# Fitting an antibody to a ParB-like domain

Charged, polar and greasy side chains sat close together at this site on a bacterial ParB-like nuclease domain-containing protein. One helix displayed lysine, arginine and glutamine beside an exposed leucine, so a binder faced the problem of covering hydrocarbon among groups that prefer water. The binder here was an antibody Fv. All structures and binding outcomes below were computed, not measured.

Target sequence: MLSEFQAKDIFRASTLPLLGISNIHVKRDIQKIQLGEKLSPLLLVRDSNNGKVIIADGYHRLCAITTVRLTLNS

Starting Fv: VH: QVQLVQSGAEVKKPGASVKVSCKASGYTFTNYLIHWVRQAPGQGLEWMGWINLGNGKTNFAQIFQGRVTLTRDTSISTAYMDLNRLKSDDTAVYYCARGALDEEDFRPFIMDVWGAGTTVTVSS VL: DIQMTQSPSSLSASVGDRVTITCQASQDILDLLNWYQQQPGKAPKLLIYDASNLHTGVPSRFSGSGSGTDFTFTISSLQPEDIGTYYCQQYVSGTTFGGGTKLEIK

This is the structural model for those sequences.
Amino acid sequence: MLSEFQAKDIFRASTLPLLGISNIHVKRDIQKIQLGEKLSPLLLVRDSNNGKVIIADGYHRLCAITTVRLTLNS
Amino acid sequence: QVQLVQSGAEVKKPGASVKVSCKASGYTFTNYLIHWVRQAPGQGLEWMGWINLGNGKTNFAQIFQGRVTLTRDTSISTAYMDLNRLKSDDTAVYYCARGALDEEDFRPFIMDVWGAGTTVTVSS
Amino acid sequence: DIQMTQSPSSLSASVGDRVTITCQASQDILDLLNWYQQQPGKAPKLLIYDASNLHTGVPSRFSGSGSGTDFTFTISSLQPEDIGTYYCQQYVSGTTFGGGTKLEIK
Repeated sequence: MLSEFQAKDIFRASTLPLLGISNIHVKRDIQKIQLGEKLSPLLLVRDSNNGKVIIADGYHRLCAITTVRLTLNS
Repeated sequence: QVQLVQSGAEVKKPGASVKVSCKASGYTFTNYLIHWVRQAPGQGLEWMGWINLGNGKTNFAQIFQGRVTLTRDTSISTAYMDLNRLKSDDTAVYYCARGALDEEDFRPFIMDVWGAGTTVTVSS
Repeated sequence: DIQMTQSPSSLSASVGDRVTITCQASQDILDLLNWYQQQPGKAPKLLIYDASNLHTGVPSRFSGSGSGTDFTFTISSLQPEDIGTYYCQQYVSGTTFGGGTKLEIK
């Protein structure tokens, strides 16, 4: 289970932006959450040479979860 | 032709149950949700819940939890809404409407085709 | 628990008038808002999806705009067949319809 706190850390460590609803994959994943589908886990890879984390899989899912949590909490 | 055909009008007494059917034709039944929406006389639209026709999963508006059951029979392309412990304020027209789950047309919460409605009257 | 407030609750206008209906959400619903028309004695009919997208076969005089909490539905030139009640619908959390706007022709 991914929390809002955990999501912020992943965005920071990967230096990737939060993609919004205009991204068709993010909008689709938001609707899958609304349907109650279980989301696949993220796949993170450590880039030790650059001190970063790479999101190898699940970037759009992370954006969708974060958007839903921020929207519902605002 | 894509259509949703609903069962006929029902008259019930308080405390009874009603089962409304919604038969789909003209498209692949299991690639859709069915939403149920009701409208009391002179009132607005009230969403009741949805059923995923592919896997049978359901979700309900909080006020209907425990009173409404949504089912489907994929062999005859028919969705059902059961409402129990009927009260007089359950008098309404009950609509079914579809939302797409297809990979190429994923709009589950956009109700593009509606049934004509089923009038349920609850009176003593 | 998202509340949708439609304004006005009713209005009367003449053929050819520009008609504007608004819908306000109690919280941010992104662009996840649809508009439906219900003519007297008929089932609702989808007009606009995701705030601004015209559904197939819907006349171009209908349009929608907005995001976040404030949404507008417009009929650019009212026609006699546009009589009915108009509803907005959010789908960020569950599904909630607005209270409706009844449109009458003078």

Residues are numbered sequentially along each chain, not by an antibody convention. At the start, the heavy chain surrounded target Leu35, while the light chain reached target Ile21, Lys27, Gln31, Gln34 and Thr71. Each trial tested a mutation against the parent sequence, meaning the best design so far.

## Around the end of the helix

In the first trial, arginine in place of heavy-chain Lys57 was expected to leave affinity about the same. Both residues hydrogen-bonded from CDR-H2 to the backbone of target Gly36, suggesting that either long, basic donor could serve. Light-chain Gln27 lost its bond to the backbone of target Thr71, and the mutation was not kept.

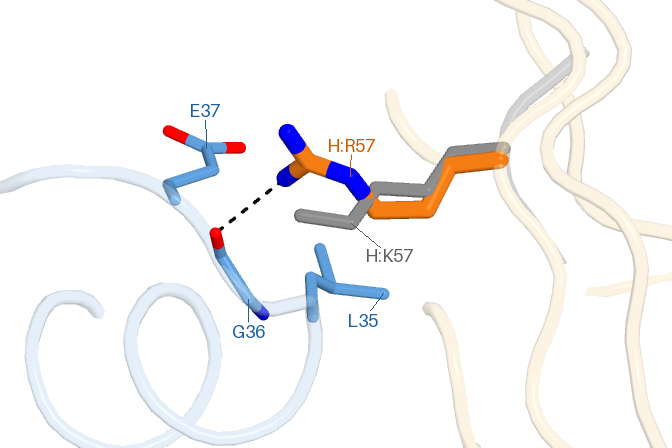
Arginine (orange) in place of heavy-chain Lys57 (gray), with target Leu35, Gly36 and Glu37 (blue). Throughout, dashed lines are the polar contacts of just the one model drawn; the text counts only contacts that most of the models share.

With leucine in place of heavy-chain Pro108, predicted binding was reduced. The CDR-H3 proline had rested against target Gln31 and Leu35, whereas the variant could not be placed reliably. Proline restricts the backbone and may have held this loop in shape.

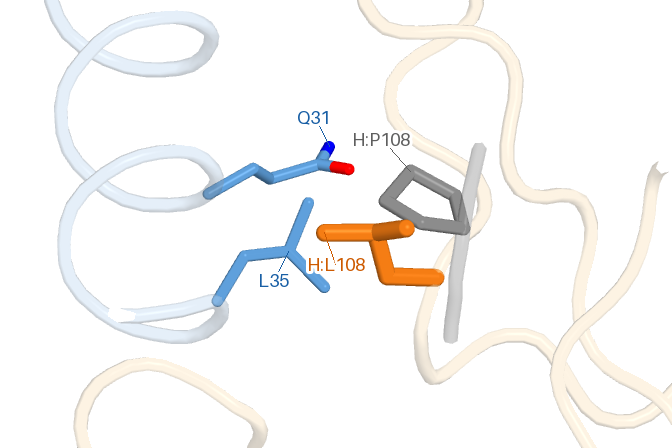
Leucine in place of heavy-chain Pro108, with target Gln31 and Leu35.

## The light-chain loops

For arginine in place of light-chain Ser93, the model output was improved binding. Both residues only grazed target Leu72 from CDR-L3, so the contacts did not explain the gain. Arginine entered the parent sequence.

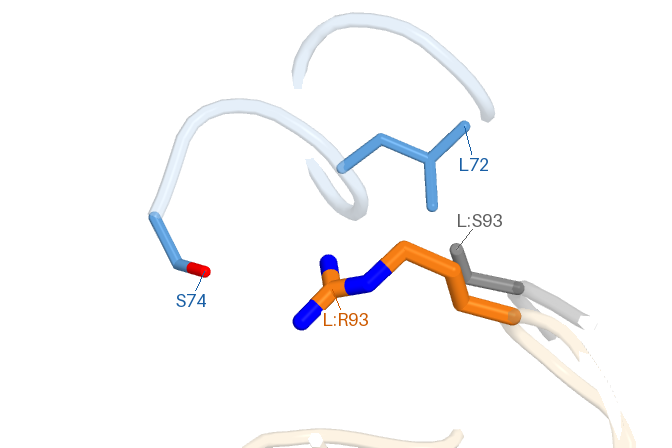
Arginine in place of light-chain Ser93, with target Leu72 and Ser74.

Between the parent sequence and a variant with aspartate in place of light-chain Leu32, the better predicted binder was the parent. This CDR-L1 position traded packing against target Ile21 for packing and a salt bridge with target Lys27. The antibody shifted, gaining hydrogen bonds from CDR-H2 but losing CDR-H3 contacts with target Gln31, Gln34 and Leu35. The new polar bonds apparently did not repay the lost packing.

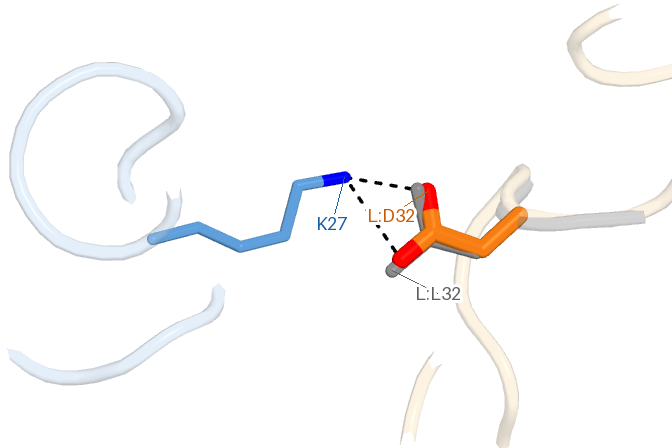
Aspartate in place of light-chain Leu32, with target Lys27 and the old binder overlaid on the new pose.

A variant with leucine in place of light-chain Asp31 might well bind as tightly as the parent sequence, according to the model. A salt bridge to target Lys27 gave way to hydrophobic contact with target Ile21, plausibly an even trade, while heavy-chain Phe109 lost touch with target Gln31. The aspartate stayed.

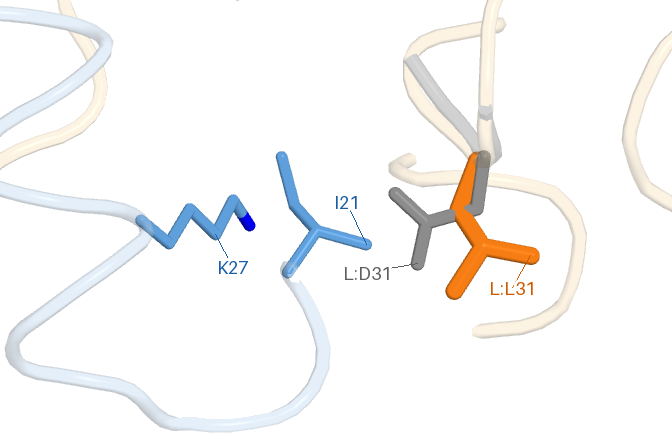
Leucine in place of light-chain Asp31, with target Ile21 and Lys27.

## Around target Leu35 and Ile21

Should methionine stand in place of heavy-chain Trp50, recognition of the target was predicted to deteriorate. Methionine still touched target Leu35, as tryptophan had, but heavy-chain Leu33 and Leu101 no longer did, and heavy-chain Phe109 left target Gln31. The broad, rigid ring in CDR-H2 may have organized its neighbors in a way that a flexible chain could not.

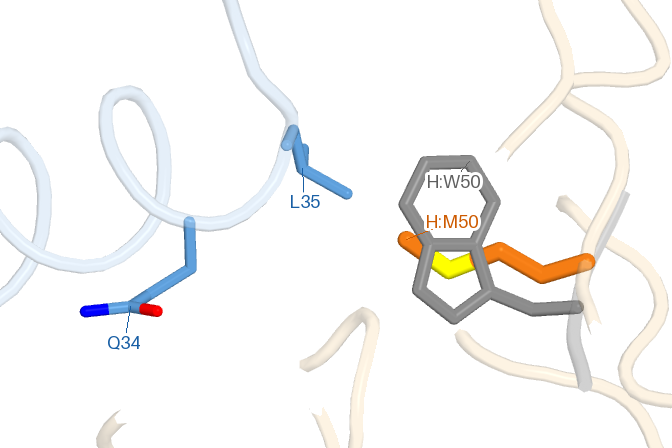
Methionine in place of heavy-chain Trp50, with target Gln34 and Leu35.

Asparagine in place of light-chain Leu30 was expected to lower affinity. Contact with target Ile21 survived, and light-chain Leu32 gained contact with target Lys27. Although similar to leucine in size, asparagine carries a polar amide, probably a poorer partner for isoleucine's hydrocarbon.

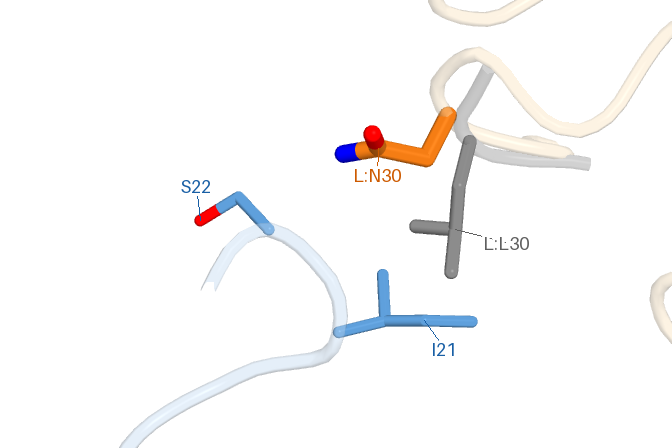
Asparagine in place of light-chain Leu30, with target Ile21 and Ser22 and the old binder overlaid on the new pose.

## Along the helix face

With isoleucine in place of heavy-chain Phe106, modelled binding was reduced. The CDR-H3 ring had stretched across target Arg28, Gln31, Lys32 and Leu35, but isoleucine reached only Arg28. Heavy-chain Phe109 also lost contact with target Gln31. A shorter, branched side chain seemed unable to span successive turns of the helix.

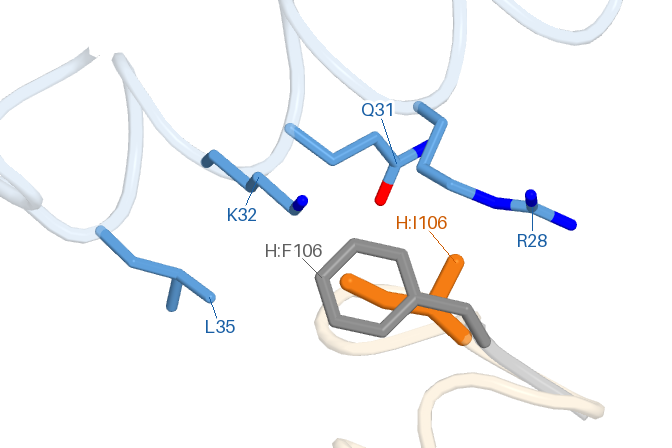
Isoleucine in place of heavy-chain Phe106, with target Arg28, Gln31, Lys32 and Leu35.

For phenylalanine in place of light-chain Tyr91, the model returned improved binding. Tyrosine had leaned on target Gln31 and hydrogen-bonded to it, while phenylalanine retained only the backbone hydrogen bond to target Gln34. Those losses did not explain the gain, though the hydroxyl may have been costly to remove from water. The mutation was carried forward.

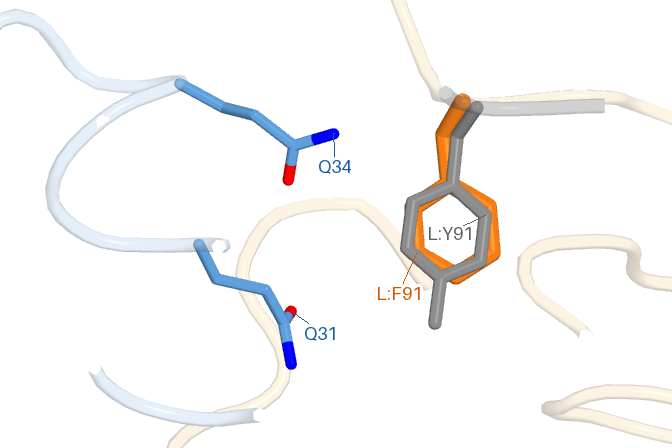
Phenylalanine in place of light-chain Tyr91, with target Gln31 and Gln34.

Of the updated parent sequence and a variant with serine in place of light-chain Asp50, the parent was by far the better predicted binder. The CDR-L2 aspartate had lain against target Lys27 in a salt bridge, whereas serine found no lasting contact. The antibody shifted: heavy-chain Glu104 gained a salt bridge to target Arg28, but heavy-chain Glu103 lost its backbone bond there, and heavy-chain Phe106 slid from target Arg28 and Lys32 to Lys27 and Ile30. The original charge pair probably kept the antibody aligned on the helix.

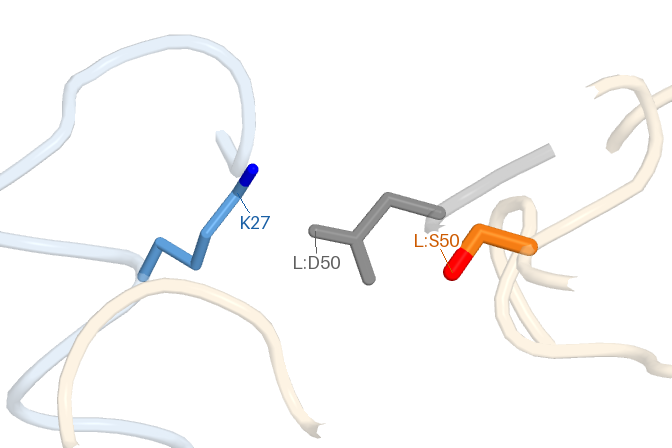
Serine in place of light-chain Asp50, with target Lys27.

A variant with alanine in place of light-chain Phe91 might well bind far less tightly than the parent sequence, the model indicated. This position's backbone hydrogen bond moved from target Gln34 to Gln31, and CDR-L1 picked up contacts with target Thr67 and Lys27. Since both tyrosine and phenylalanine had supported the original bond, an aromatic ring likely helped position the loop.

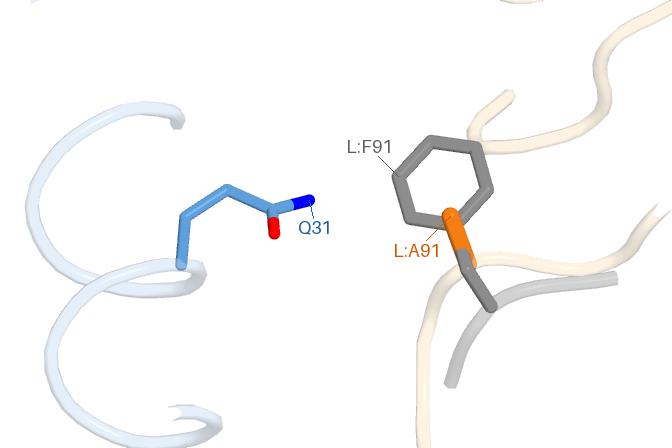
Alanine in place of light-chain Phe91, with target Gln31.

## The CDR3 loops

Were leucine put in place of heavy-chain Phe106, recognition was expected to deteriorate. Leucine merely brushed the stretch of helix that the ring had covered. CDR-L1 also lost contacts with target Thr71 and Leu72, although light-chain Arg93 settled against the latter. As with isoleucine, hydrophobicity alone seemed insufficient.

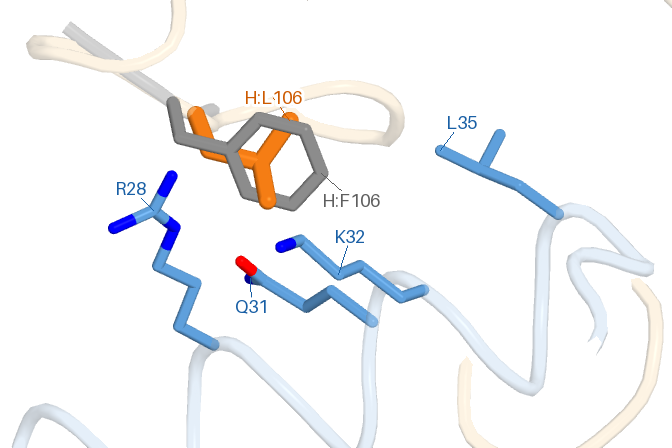
Leucine in place of heavy-chain Phe106, with target Arg28, Gln31, Lys32 and Leu35.

Isoleucine in place of heavy-chain Phe109 was expected to lower affinity sharply. The ring had pressed against target Gln34 and Leu35, and without it no dependable binding arrangement emerged. Its flat face may have formed a wall of the pocket around that leucine.

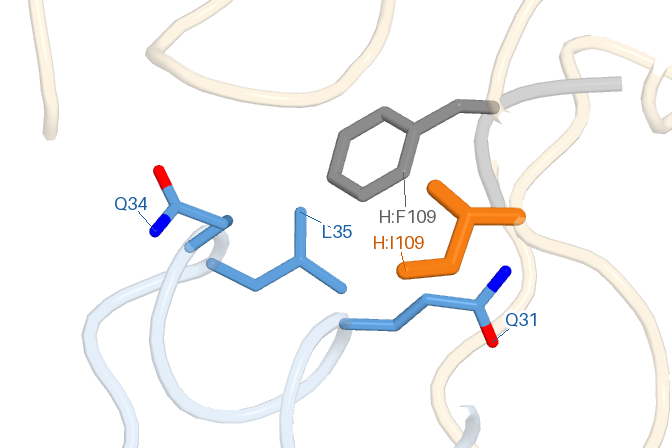
Isoleucine in place of heavy-chain Phe109, with target Gln31, Gln34 and Leu35.

With glutamate in place of heavy-chain Phe106, predicted binding was greatly reduced. Target Arg28 and Lys32 might look inviting to an acid, but the model found no convincing placement for this variant. Together with the isoleucine and leucine trials, this suggested a need for a broad ring lying across target Leu35 and the hydrocarbon stems of its polar neighbors.

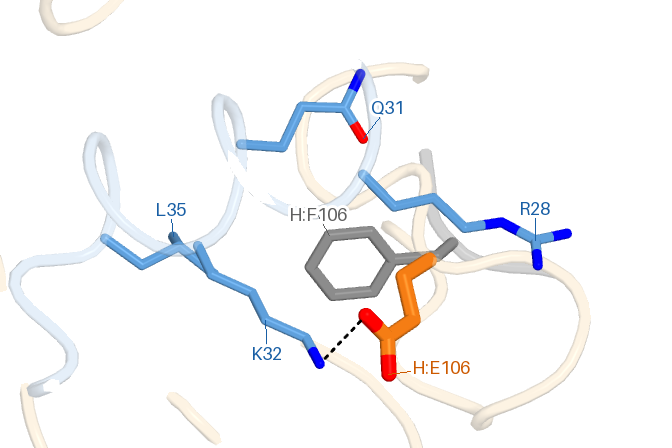
Glutamate in place of heavy-chain Phe106, with target Arg28, Gln31, Lys32 and Leu35.

For glycine in place of light-chain Val92, the computed result was improved binding. Glycine gave up valine's contact with target Leu72 but preserved the backbone hydrogen bond to target Gln34. Light-chain Leu32 now reached target Leu72, and light-chain Gln27 bonded to the backbone of target Thr71. Removing the side chain may have let CDR-L1 settle closer, and the mutation was kept.

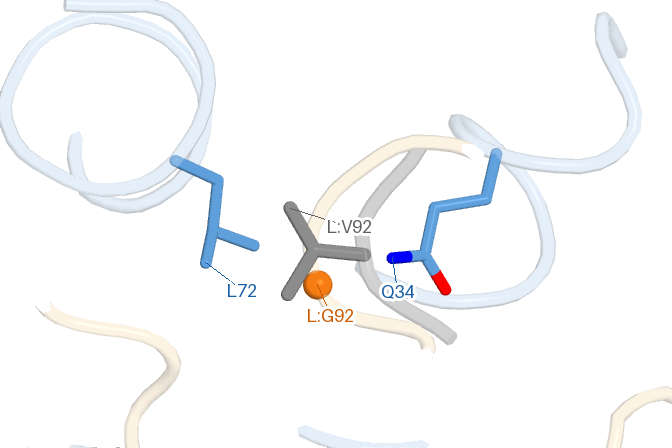
Glycine in place of light-chain Val92, with target Gln34 and Leu72.

## The whole interface

The best design combined light-chain Phe91, Gly92 and Arg93, all in CDR-L3, with an unchanged heavy chain. It was predicted to bind far better than the starting Fv, with moderate confidence in the modelled interface.

Final Fv: VH: QVQLVQSGAEVKKPGASVKVSCKASGYTFTNYLIHWVRQAPGQGLEWMGWINLGNGKTNFAQIFQGRVTLTRDTSISTAYMDLNRLKSDDTAVYYCARGALDEEDFRPFIMDVWGAGTTVTVSS VL: DIQMTQSPSSLSASVGDRVTITCQASQDILDLLNWYQQQPGKAPKLLIYDASNLHTGVPSRFSGSGSGTDFTFTISSLQPEDIGTYYCQQFGRGTTFGGGTKLEIK

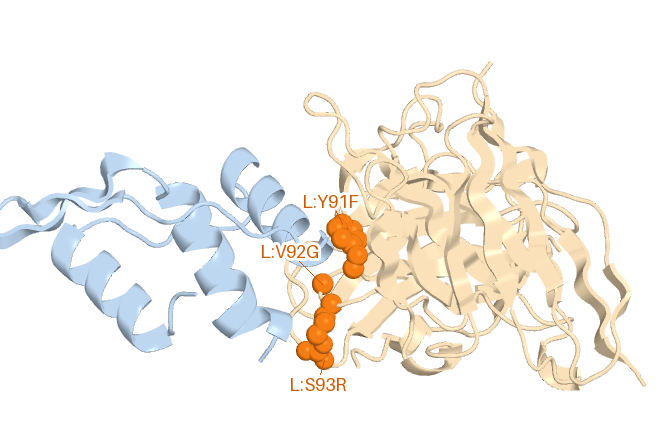
The final complex, with the target pale blue, the binder pale orange and side chains that differ from the start as orange spheres.

Against this target, the predictions favored aromatic side chains around target Leu35, supplied by heavy-chain Trp50, Phe106 and Phe109, with heavy-chain Pro108 alongside. They also favored an acid at light-chain position 50 facing target Lys27, and leucines at light-chain positions 30 and 32 against target Ile21 and Leu72.

In light-chain CDR-L3, the preference was for a ring without a hydroxyl at 91, glycine at 92 and arginine at 93. In the final model, the backbone of this loop held target Gln34, and its arginine bonded to the backbone of target Leu72. Heavy-chain position 57 tolerated another base, and light-chain position 31 accepted either aspartate or leucine.

The predictions argued against replacing the aromatic rings with aliphatic side chains, removing the acid at light-chain position 50, or putting polar groups on hydrophobic contacts, even with an opposite charge nearby.